# Fitting a minibinder to the strands and helices of a thioesterase-like domain

An exposed strand edge poses a mixed chemical problem: its backbone needs hydrogen-bond partners, while the side chains around it may be nonpolar, polar or charged. Here such an edge lies near helices and loops of a fluoroacetyl-CoA-specific thioesterase-like domain-containing protein from Eubacteriales, and the binder has 86 residues with which to match that surface. All structures and binding effects below are computed predictions, and none has been measured.

Target sequence: MLETGIRGEAKEVVSESNSAQAMKSGELKVYATPSMIALMEQAAYKSVAAELEEGKGTVGTLMNVSHISATPLGMEVTAKSELVEIDRKRLVFKVEAFDERGRIGEGTHERFMIDNEKFQEKANNK

Starting binder: SDEEDEDEALLLLVMFEAIMAQLRAKAEEEAEAVEAAAEESGDSSSVSITVTEGEGTLTVERLENGGHRFTITMEERDRRLERLMS

The two are predicted to dock like this:
């Protein structure tokens, strides 16, 4: 059952492939902001997947987050989500990210429920 | 018609996903631009940059405690999504 309070989690280890240098978003070998944001989206997206009706999914429509600390190669990052508001097809999540030394980001993420088949058809025919 | 309105709104939602991905990819570049702007102006606080891609915006704000805040959203997001609410 889809209800507020549902929590999600996603983890990854900082490597060259998700670093700022590899993303061409900086020269440093530290965890990239795009990688953190994607991990937060993954935590949120997966947290509700099993509670949706078959054939339903979600797409992201807003991200409002901080990234306040650099994380070096080899360190694990954990994104956490909590569903805090449901307004018909609109879902609002609180999101956070942590490395092994503490919180590195936090904020709000919104997703919108979709019919997967209709969405894929519209995307294919745009 | 109602079917045409639903189709238009669904197309807008497809655009939201694509724009979100594009603006997310720009996050660190714009954070570097914010730092350059802060250094040039000599003001170490309250510096932000907003960029637009289609109907989407990315705002990057410099934080006093270090780091940045990233806001990615679409123009008239709430109004457009209302068409998909039953």
């Amino acid at each position: 059952m889809l209800e507020t309070g549902i929590r999600g989690e996603a983890k990854e280890v900082v490597s060259e492939s998700n670093s700022a240098q590899a993303m061409k978003s900086g020269e440093l070998k530290v965890y990239a902001t795009p990688s953190m944001i994607a991990l937060m989206e993954q935590a949120a997206y997966k947290s509700v997947a099993a509670e949706l009706e078959e054939g339903k999914g979600t797409v992201g429509t807003l991200m409002n987050v901080s990234h306040i600390s650099a994380t070096p190669l080899g360190m694990e990052v954990t994104a956490k989500s909590e569903l805090v508001e449901i307004d018909r097809k609109r879902l609002v999540f609180k999101v956070e990210a942590f490395d092994e030394r503490g919180r590195i980001g936090e904020g709000t993420h919104e997703r919108f429920m979709i019919d997967n088949e209709k969405f894929q058809e519209k995307a294919n025919n745009k | 018609s109602d079917e045409e309105d639903e189709d238009e709104a669904l197309l807008l939602l497809v655009m939201f996903e694509a724009i979100m991905a594009q603006l997310r990819a720009k996050a660190e570049e714009e954070a570097e631009a914010v730092e350059a702007a802060a250094e040039e102006s000599g003001d170490s606080s309250s510096v932000s940059i907003t960029v637009t891609e289609g109907e989407g915006t990315l705002t990057v704000e410099r934080l006093e405690n270090g780091g940045h805040r990233f806001t990615i959203t679409m123009e008239e997001r709430d109004r457009r999504l209302e068409r998909l609410m039953s």

In the starting model, the binder's long first helix runs from target Lys118 and Lys122 to target Thr33. Its third strand pairs with the target strand from Met63 to His67, and its second helix lies by target Phe112. Each mutant is compared with the baseline, the best design so far.

## M20Q+F70L+T71E

Against the baseline, the predicted binding outcome for M20Q+F70L+T71E is a large loss. In the first helix, Gln20 trades methionine's packing against target Thr61 and Leu62 for a hydrogen bond to the Gly60 backbone. On the pairing strand, Leu70 keeps target Thr33 but no longer reaches His67, and Glu71 lacks threonine's hydrogen bond to target Asn64. Reduced nonpolar coverage is a plausible cause, though no substitution is isolated.

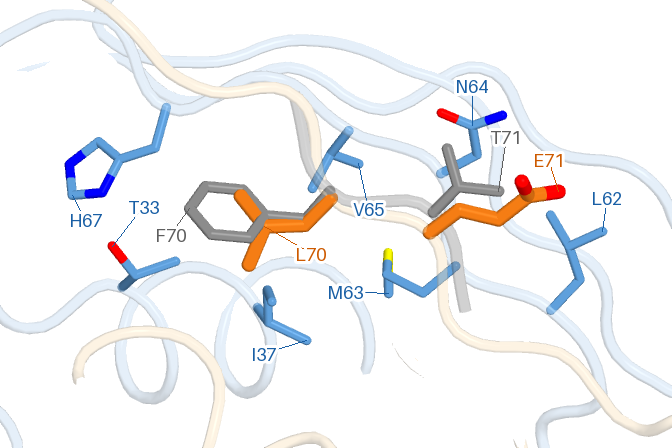
F70L and T71E near target Thr33, Asn64 and His67, with old side chains gray, new ones orange and target residues blue. In every panel, a dashed line is a polar contact in that particular model; the text follows the consensus of the predictions, so the two can differ.

## E32Q+L63N+F70Q

Carrying E32Q+L63N+F70Q, the binder is expected to attach far less firmly, and no reliable complex emerges. Binder Glu32 and Leu63 only graze the target in the baseline, whereas Phe70 rests against target Thr33 and His67. Replacing that ring with a polar amide may cost the most, although L63N could also disturb the binder's fold.

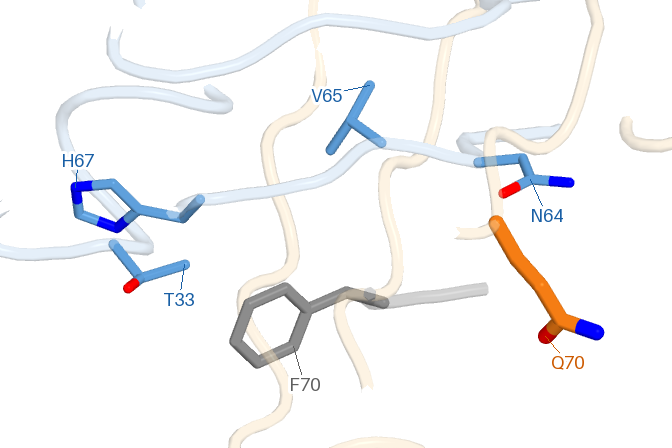
F70Q, overlaid on the baseline pose, near target Thr33, Val65 and His67.

## A25V+H68M

A25V+H68M likely disfavors complex formation. Binder position 25 still just brushes target Pro34, and Met68 preserves histidine's backbone hydrogen bond with target His67. Nearby, binder Ala27 loses target Thr33 and binder Arg69 loses its bond to the target Asn64 backbone, so the harm may be indirect.

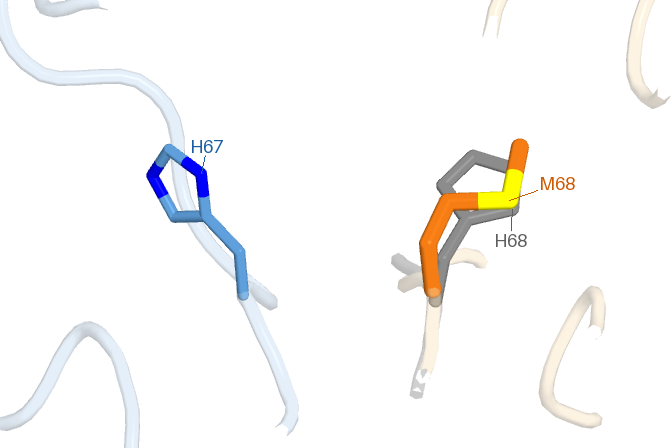
H68M beside target His67.

## L10Q+E32T

With L10Q+E32T, predicted binding stays about level. Gln10, in the first helix, still lies against target Lys118 and Lys122 but gives up Phe119, which binder Leu13 picks up, perhaps in compensation. Binder position 32 remains peripheral. The baseline stands.

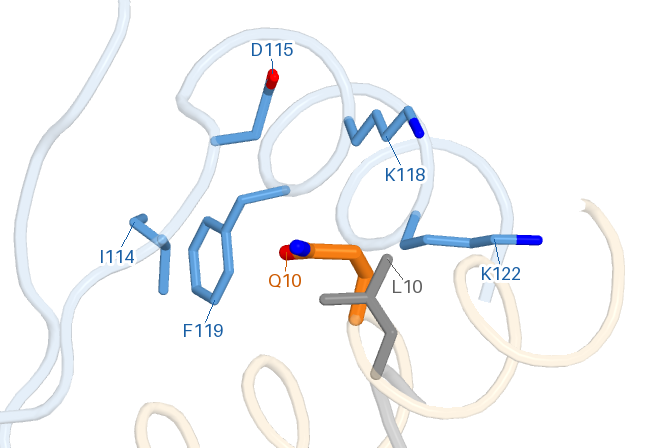
L10Q among target Lys118, Phe119 and Lys122.

## L10D+E28Y+I72R

The computed outcome for L10D+E28Y+I72R is a large loss, with no dependable binding geometry. Asp10 puts a short, charged group where leucine meets target Phe119. Tyr28 replaces a carboxylate hydrogen-bonded to target Thr33 with a bulky ring. Arg72 adds charge where the binder's backbone pairs with target Met63. Any of these could be responsible.

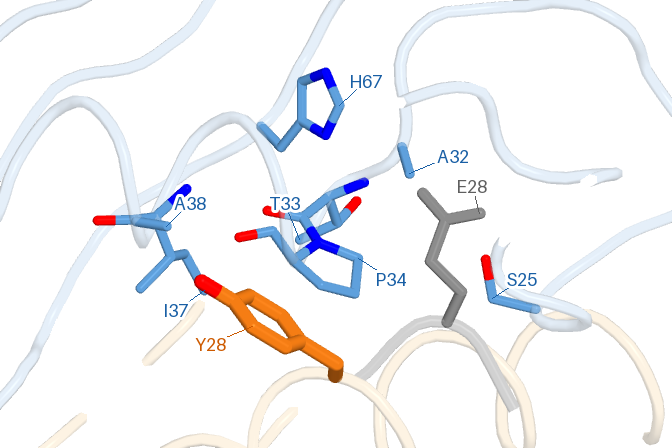
E28Y, overlaid on the baseline pose, near target Ser25, Thr33 and Pro34.

## D7E+F16M+T71V

Carrying D7E+F16M+T71V, the binder is predicted to attach more firmly. Glu7 retains the salt bridge to target Lys122, Met16 meets target Thr61 more lightly than phenylalanine does, and Val71 rests against target Asn64 without threonine's hydrogen bond. Valine's preference for strands may help, but the contacts do not clearly explain the gain. This mutant becomes the baseline.

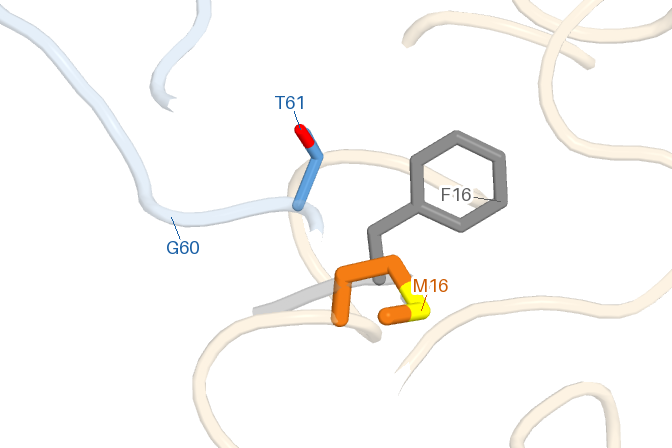
F16M beside target Gly60 and Thr61.

## V14K+M20P

V14K+M20P likely disfavors complex formation strongly. Binder Val14 sits against target Phe119, Lys122 and Ala123, and Met20 against target Thr61 and Leu62. Neither replacement holds a lasting contact, the binder shifts, and its Glu7 salt bridge disappears. Lysine probably suits this partly nonpolar, positively charged patch poorly, while proline can distort the first helix.

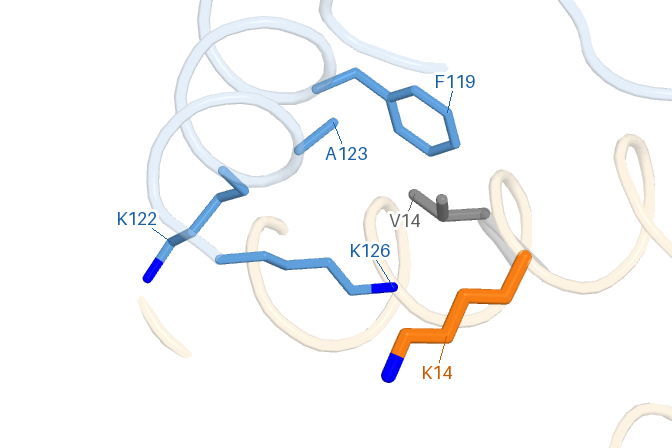
V14K near target Phe119, Lys122, Ala123 and Lys126.

## E30W+H68Q

If you make E30W+H68Q, modelled binding goes down. Binder position 30 stays clear of the target, and Gln68 keeps the backbone bond with target His67. As in the H68M mutant, binder Ala27 loses target Thr33. Histidine may help arrange this region, but both of its replacements come with another substitution.

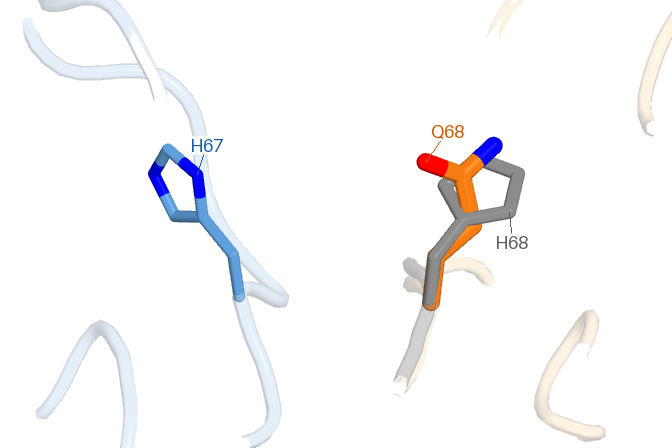
H68Q beside target His67.

## V14I+L84E

Relative to the baseline, the predicted outcome for V14I+L84E is a loss. Ile14 keeps valine's partners and adds target Lys126. Glu84, in the second helix, forms a salt bridge with target Lys89 while remaining against Phe112. Binder Leu81 loses target Thr61, and binder Ser86 its bond to Lys89. A carboxylate beside an aromatic ring may cost more than the salt bridge returns, or isoleucine may crowd its site.

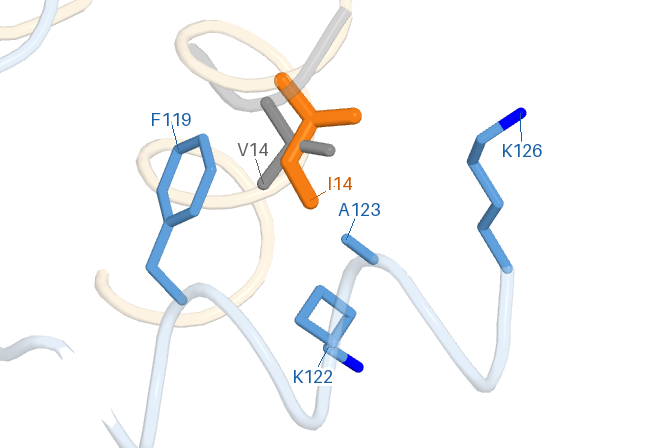
V14I among target Phe119, Lys122, Ala123 and Lys126.

## E28D+S86Q

Carrying E28D+S86Q, the binder is expected to hold the target more firmly. In the current baseline, binder Glu28 lies among target Ala20, Met23, Ala32 and Pro34 and bonds to the Thr33 backbone. The shorter Asp28 keeps that bond and adds hydrogen bonds to target Ser25 and Thr33, arguably better surroundings for a carboxylate. Terminal Gln86 rests against target Lys89 in place of serine's backbone bond and may also contribute. Both substitutions join the baseline.

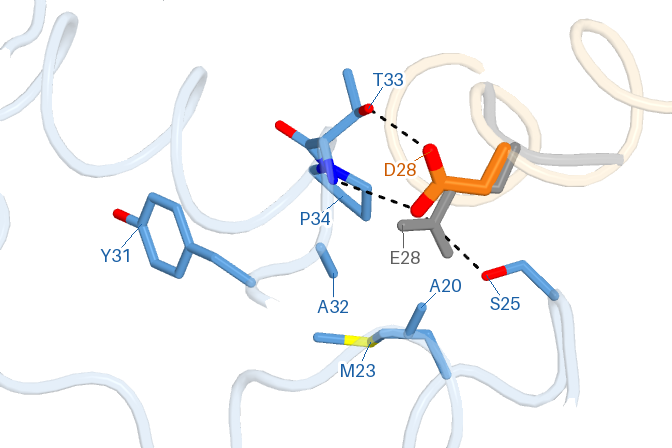
E28D near target Ser25, Ala32, Thr33 and Pro34.

## M16N+I72K+M74N

M16N+I72K+M74N likely weighs heavily against complex formation, and the model finds no trustworthy arrangement. Binder Met16 and Met74, both near target Thr61, become polar, and Lys72 places charge on the strand opposite target Met63. Together with the I72R mutant, this suggests that position 72 needs a nonpolar side chain, though neither mutant isolates it.

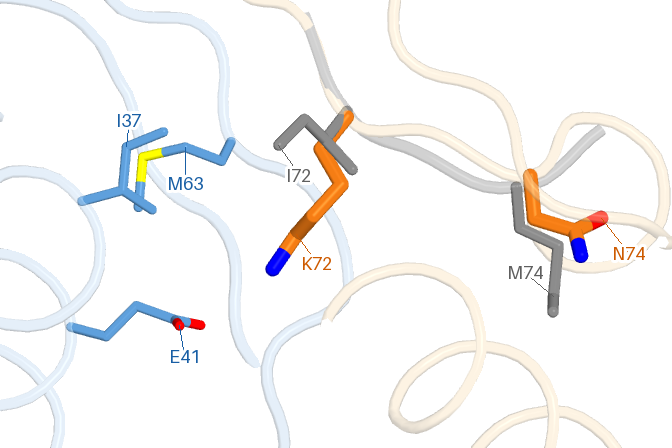
I72K and M74N with target Ile37, Glu41 and Met63.

## D28N+L84A

With D28N+L84A, predicted binding goes down. Asn28 still bonds to target Ser25 and the Thr33 backbone, but loses aspartate's other hydrogen bond to Thr33. Ala84 scarcely reaches target Phe112 and drops the backbone bond to Lys89. Either the weaker polar network or the lost leucine bulk could explain the decline.

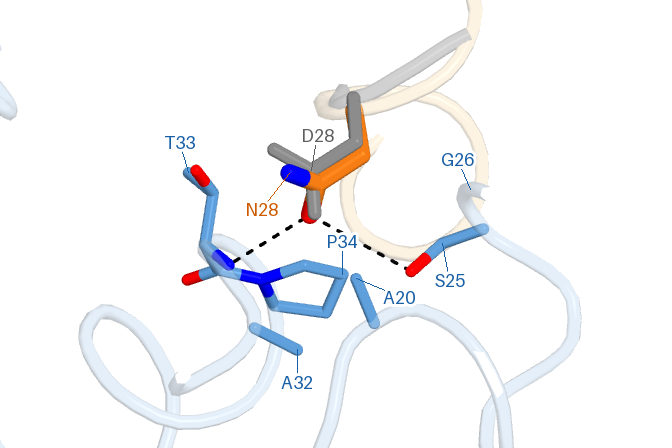
D28N near target Ser25, Thr33 and Pro34.

## L13A+M85A

The modelled outcome for L13A+M85A is a large loss against the baseline. Binder Leu13 covers target Val59 and Phe112, while Met85, from the second helix, covers target Arg88, Arg90 and Phe112. Ala13 contacts only target Phe119, and Ala85 makes only glancing contact. Shortening both side chains probably leaves the nonpolar patch around Phe112 poorly filled.

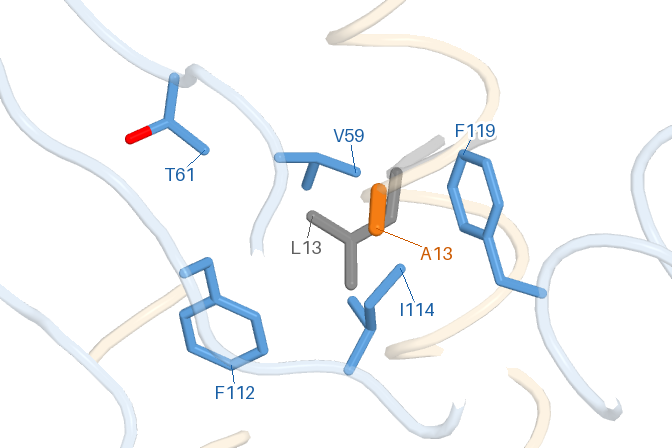
L13A near target Val59, Phe112 and Phe119.

## L11M+T73V+R77K

Carrying L11M+T73V+R77K, the binder is predicted to attach about as firmly as before. Met11 keeps target Lys122 but loses Lys126. Val73 stays against target Leu62 without threonine's bond to the Thr61 backbone. Lys77, in the second helix, reproduces arginine's contacts, including the salt bridge to target Glu110 and the like-charge approach to Arg90. These conservative substitutions are not kept.

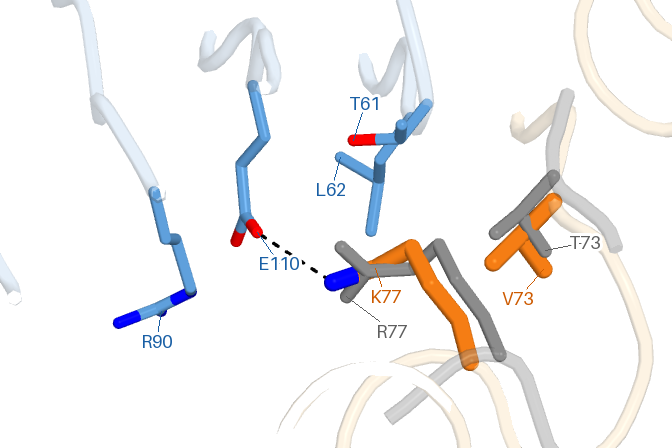
R77K and T73V near target Thr61, Leu62, Arg90 and Glu110.

## R77K+D78S

R77K+D78S likely favors complex formation. Here Lys77 has no persistent target contact, giving up the Glu110 salt bridge but also escaping target Arg90. Ser78 removes a negative charge near target Glu110. Elsewhere, binder Leu13 and Glu17 gain target Phe119 and binder Glu6 pairs with Lys118, though binder Leu81 and Leu84 lose some contact. Since R77K also appears in a neutral mutant, relief of repulsion by D78S, alone or with R77K, is a reasonable explanation. Both are carried forward.

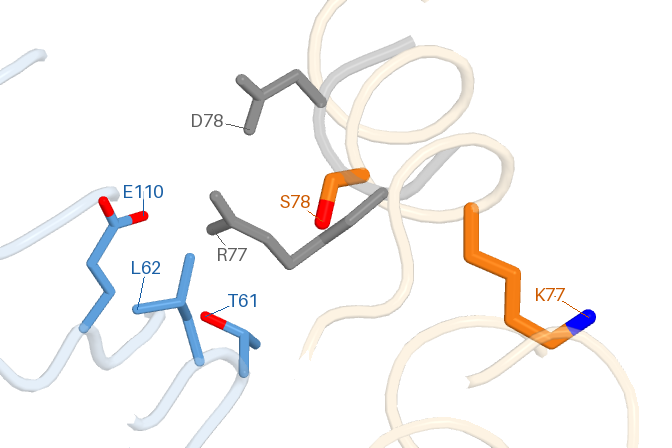
R77K and D78S near target Thr61, Leu62 and Glu110.

## Q22A+T73S

If you make Q22A+T73S, computed binding stays essentially put. Binder position 22 does not engage the target with either side chain. Ser73 only skims target Leu62, and binder Met20 loses target Met63, at no evident cost. The baseline is unchanged.

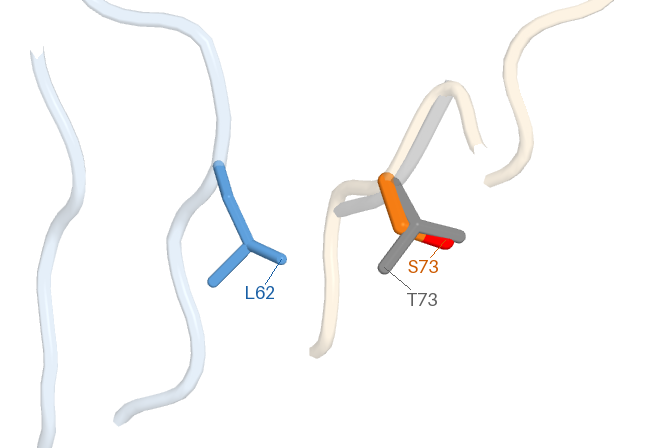
T73S beside target Leu62.

## E29M+E32R

Against the baseline, the predicted outcome for E29M+E32R is a wash. Met29 loses glutamate's backbone hydrogen bond with target Ser25, while Arg32, replacing a marginal contact, bonds to the backbone of that same serine. The changes may offset each other, and neither is kept.

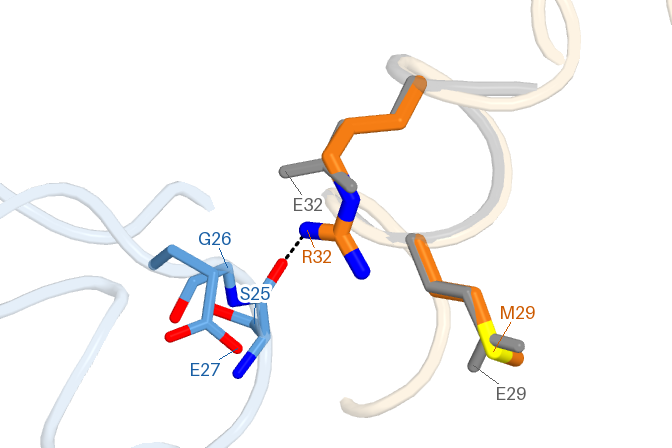
E32R and E29M near target Ser25, Gly26 and Glu27.

## The resulting design

The best design carries D7E+F16M+E28D+T71V+R77K+D78S+S86Q. It is predicted to bind far better than the starting binder, with a confidently modelled interface.

Final binder: SDEEDEEEALLLLVMMEAIMAQLRAKADEEAEAVEAAAEESGDSSSVSITVTEGEGTLTVERLENGGHRFVITMEEKSRRLERLMQ

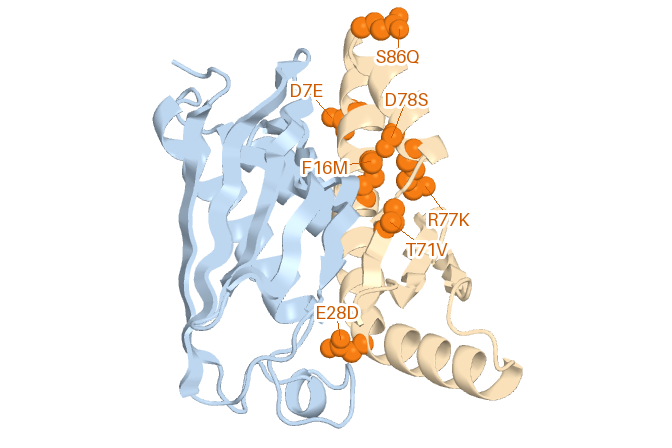
The whole final complex, with the target pale blue, the binder pale orange and side chains that differ from the start as orange spheres.

## What this target wants

The predictions favor nonpolar coverage alongside strand pairing, although every mutant combines substitutions, so preferences at single positions remain inferences. Binder Leu13 and Met85, joined by Leu81, cover the target Phe112 patch, Val14 fits against target Phe119, and Met20 lies over target Thr61 to Met63. Binder positions 68, 70 and 72 pair through their backbones with target His67, Val65 and Met63. The favored side chains on that strand are histidine at 68, an aromatic ring at 70, and branched nonpolar groups at 71 and 72.

Polar groups appear most useful where they have a matched partner. Binder Asp28 bonds to target Ser25 and Thr33, Glu6 and Glu7 pair with target Lys118 and Lys122, and Arg24 and Arg69 pair with target Glu41 and Glu106. Binder positions 11, 22, 29 and 73 tolerate the substitutions tried.

The predictions argue against shrinking binder residues 13 and 85 together, replacing Leu84 with glutamate or alanine, putting positive charge at 14 or 72, and placing proline in the first helix. They also favor a neutral residue at binder position 78, avoiding a carboxylate close to target Glu110.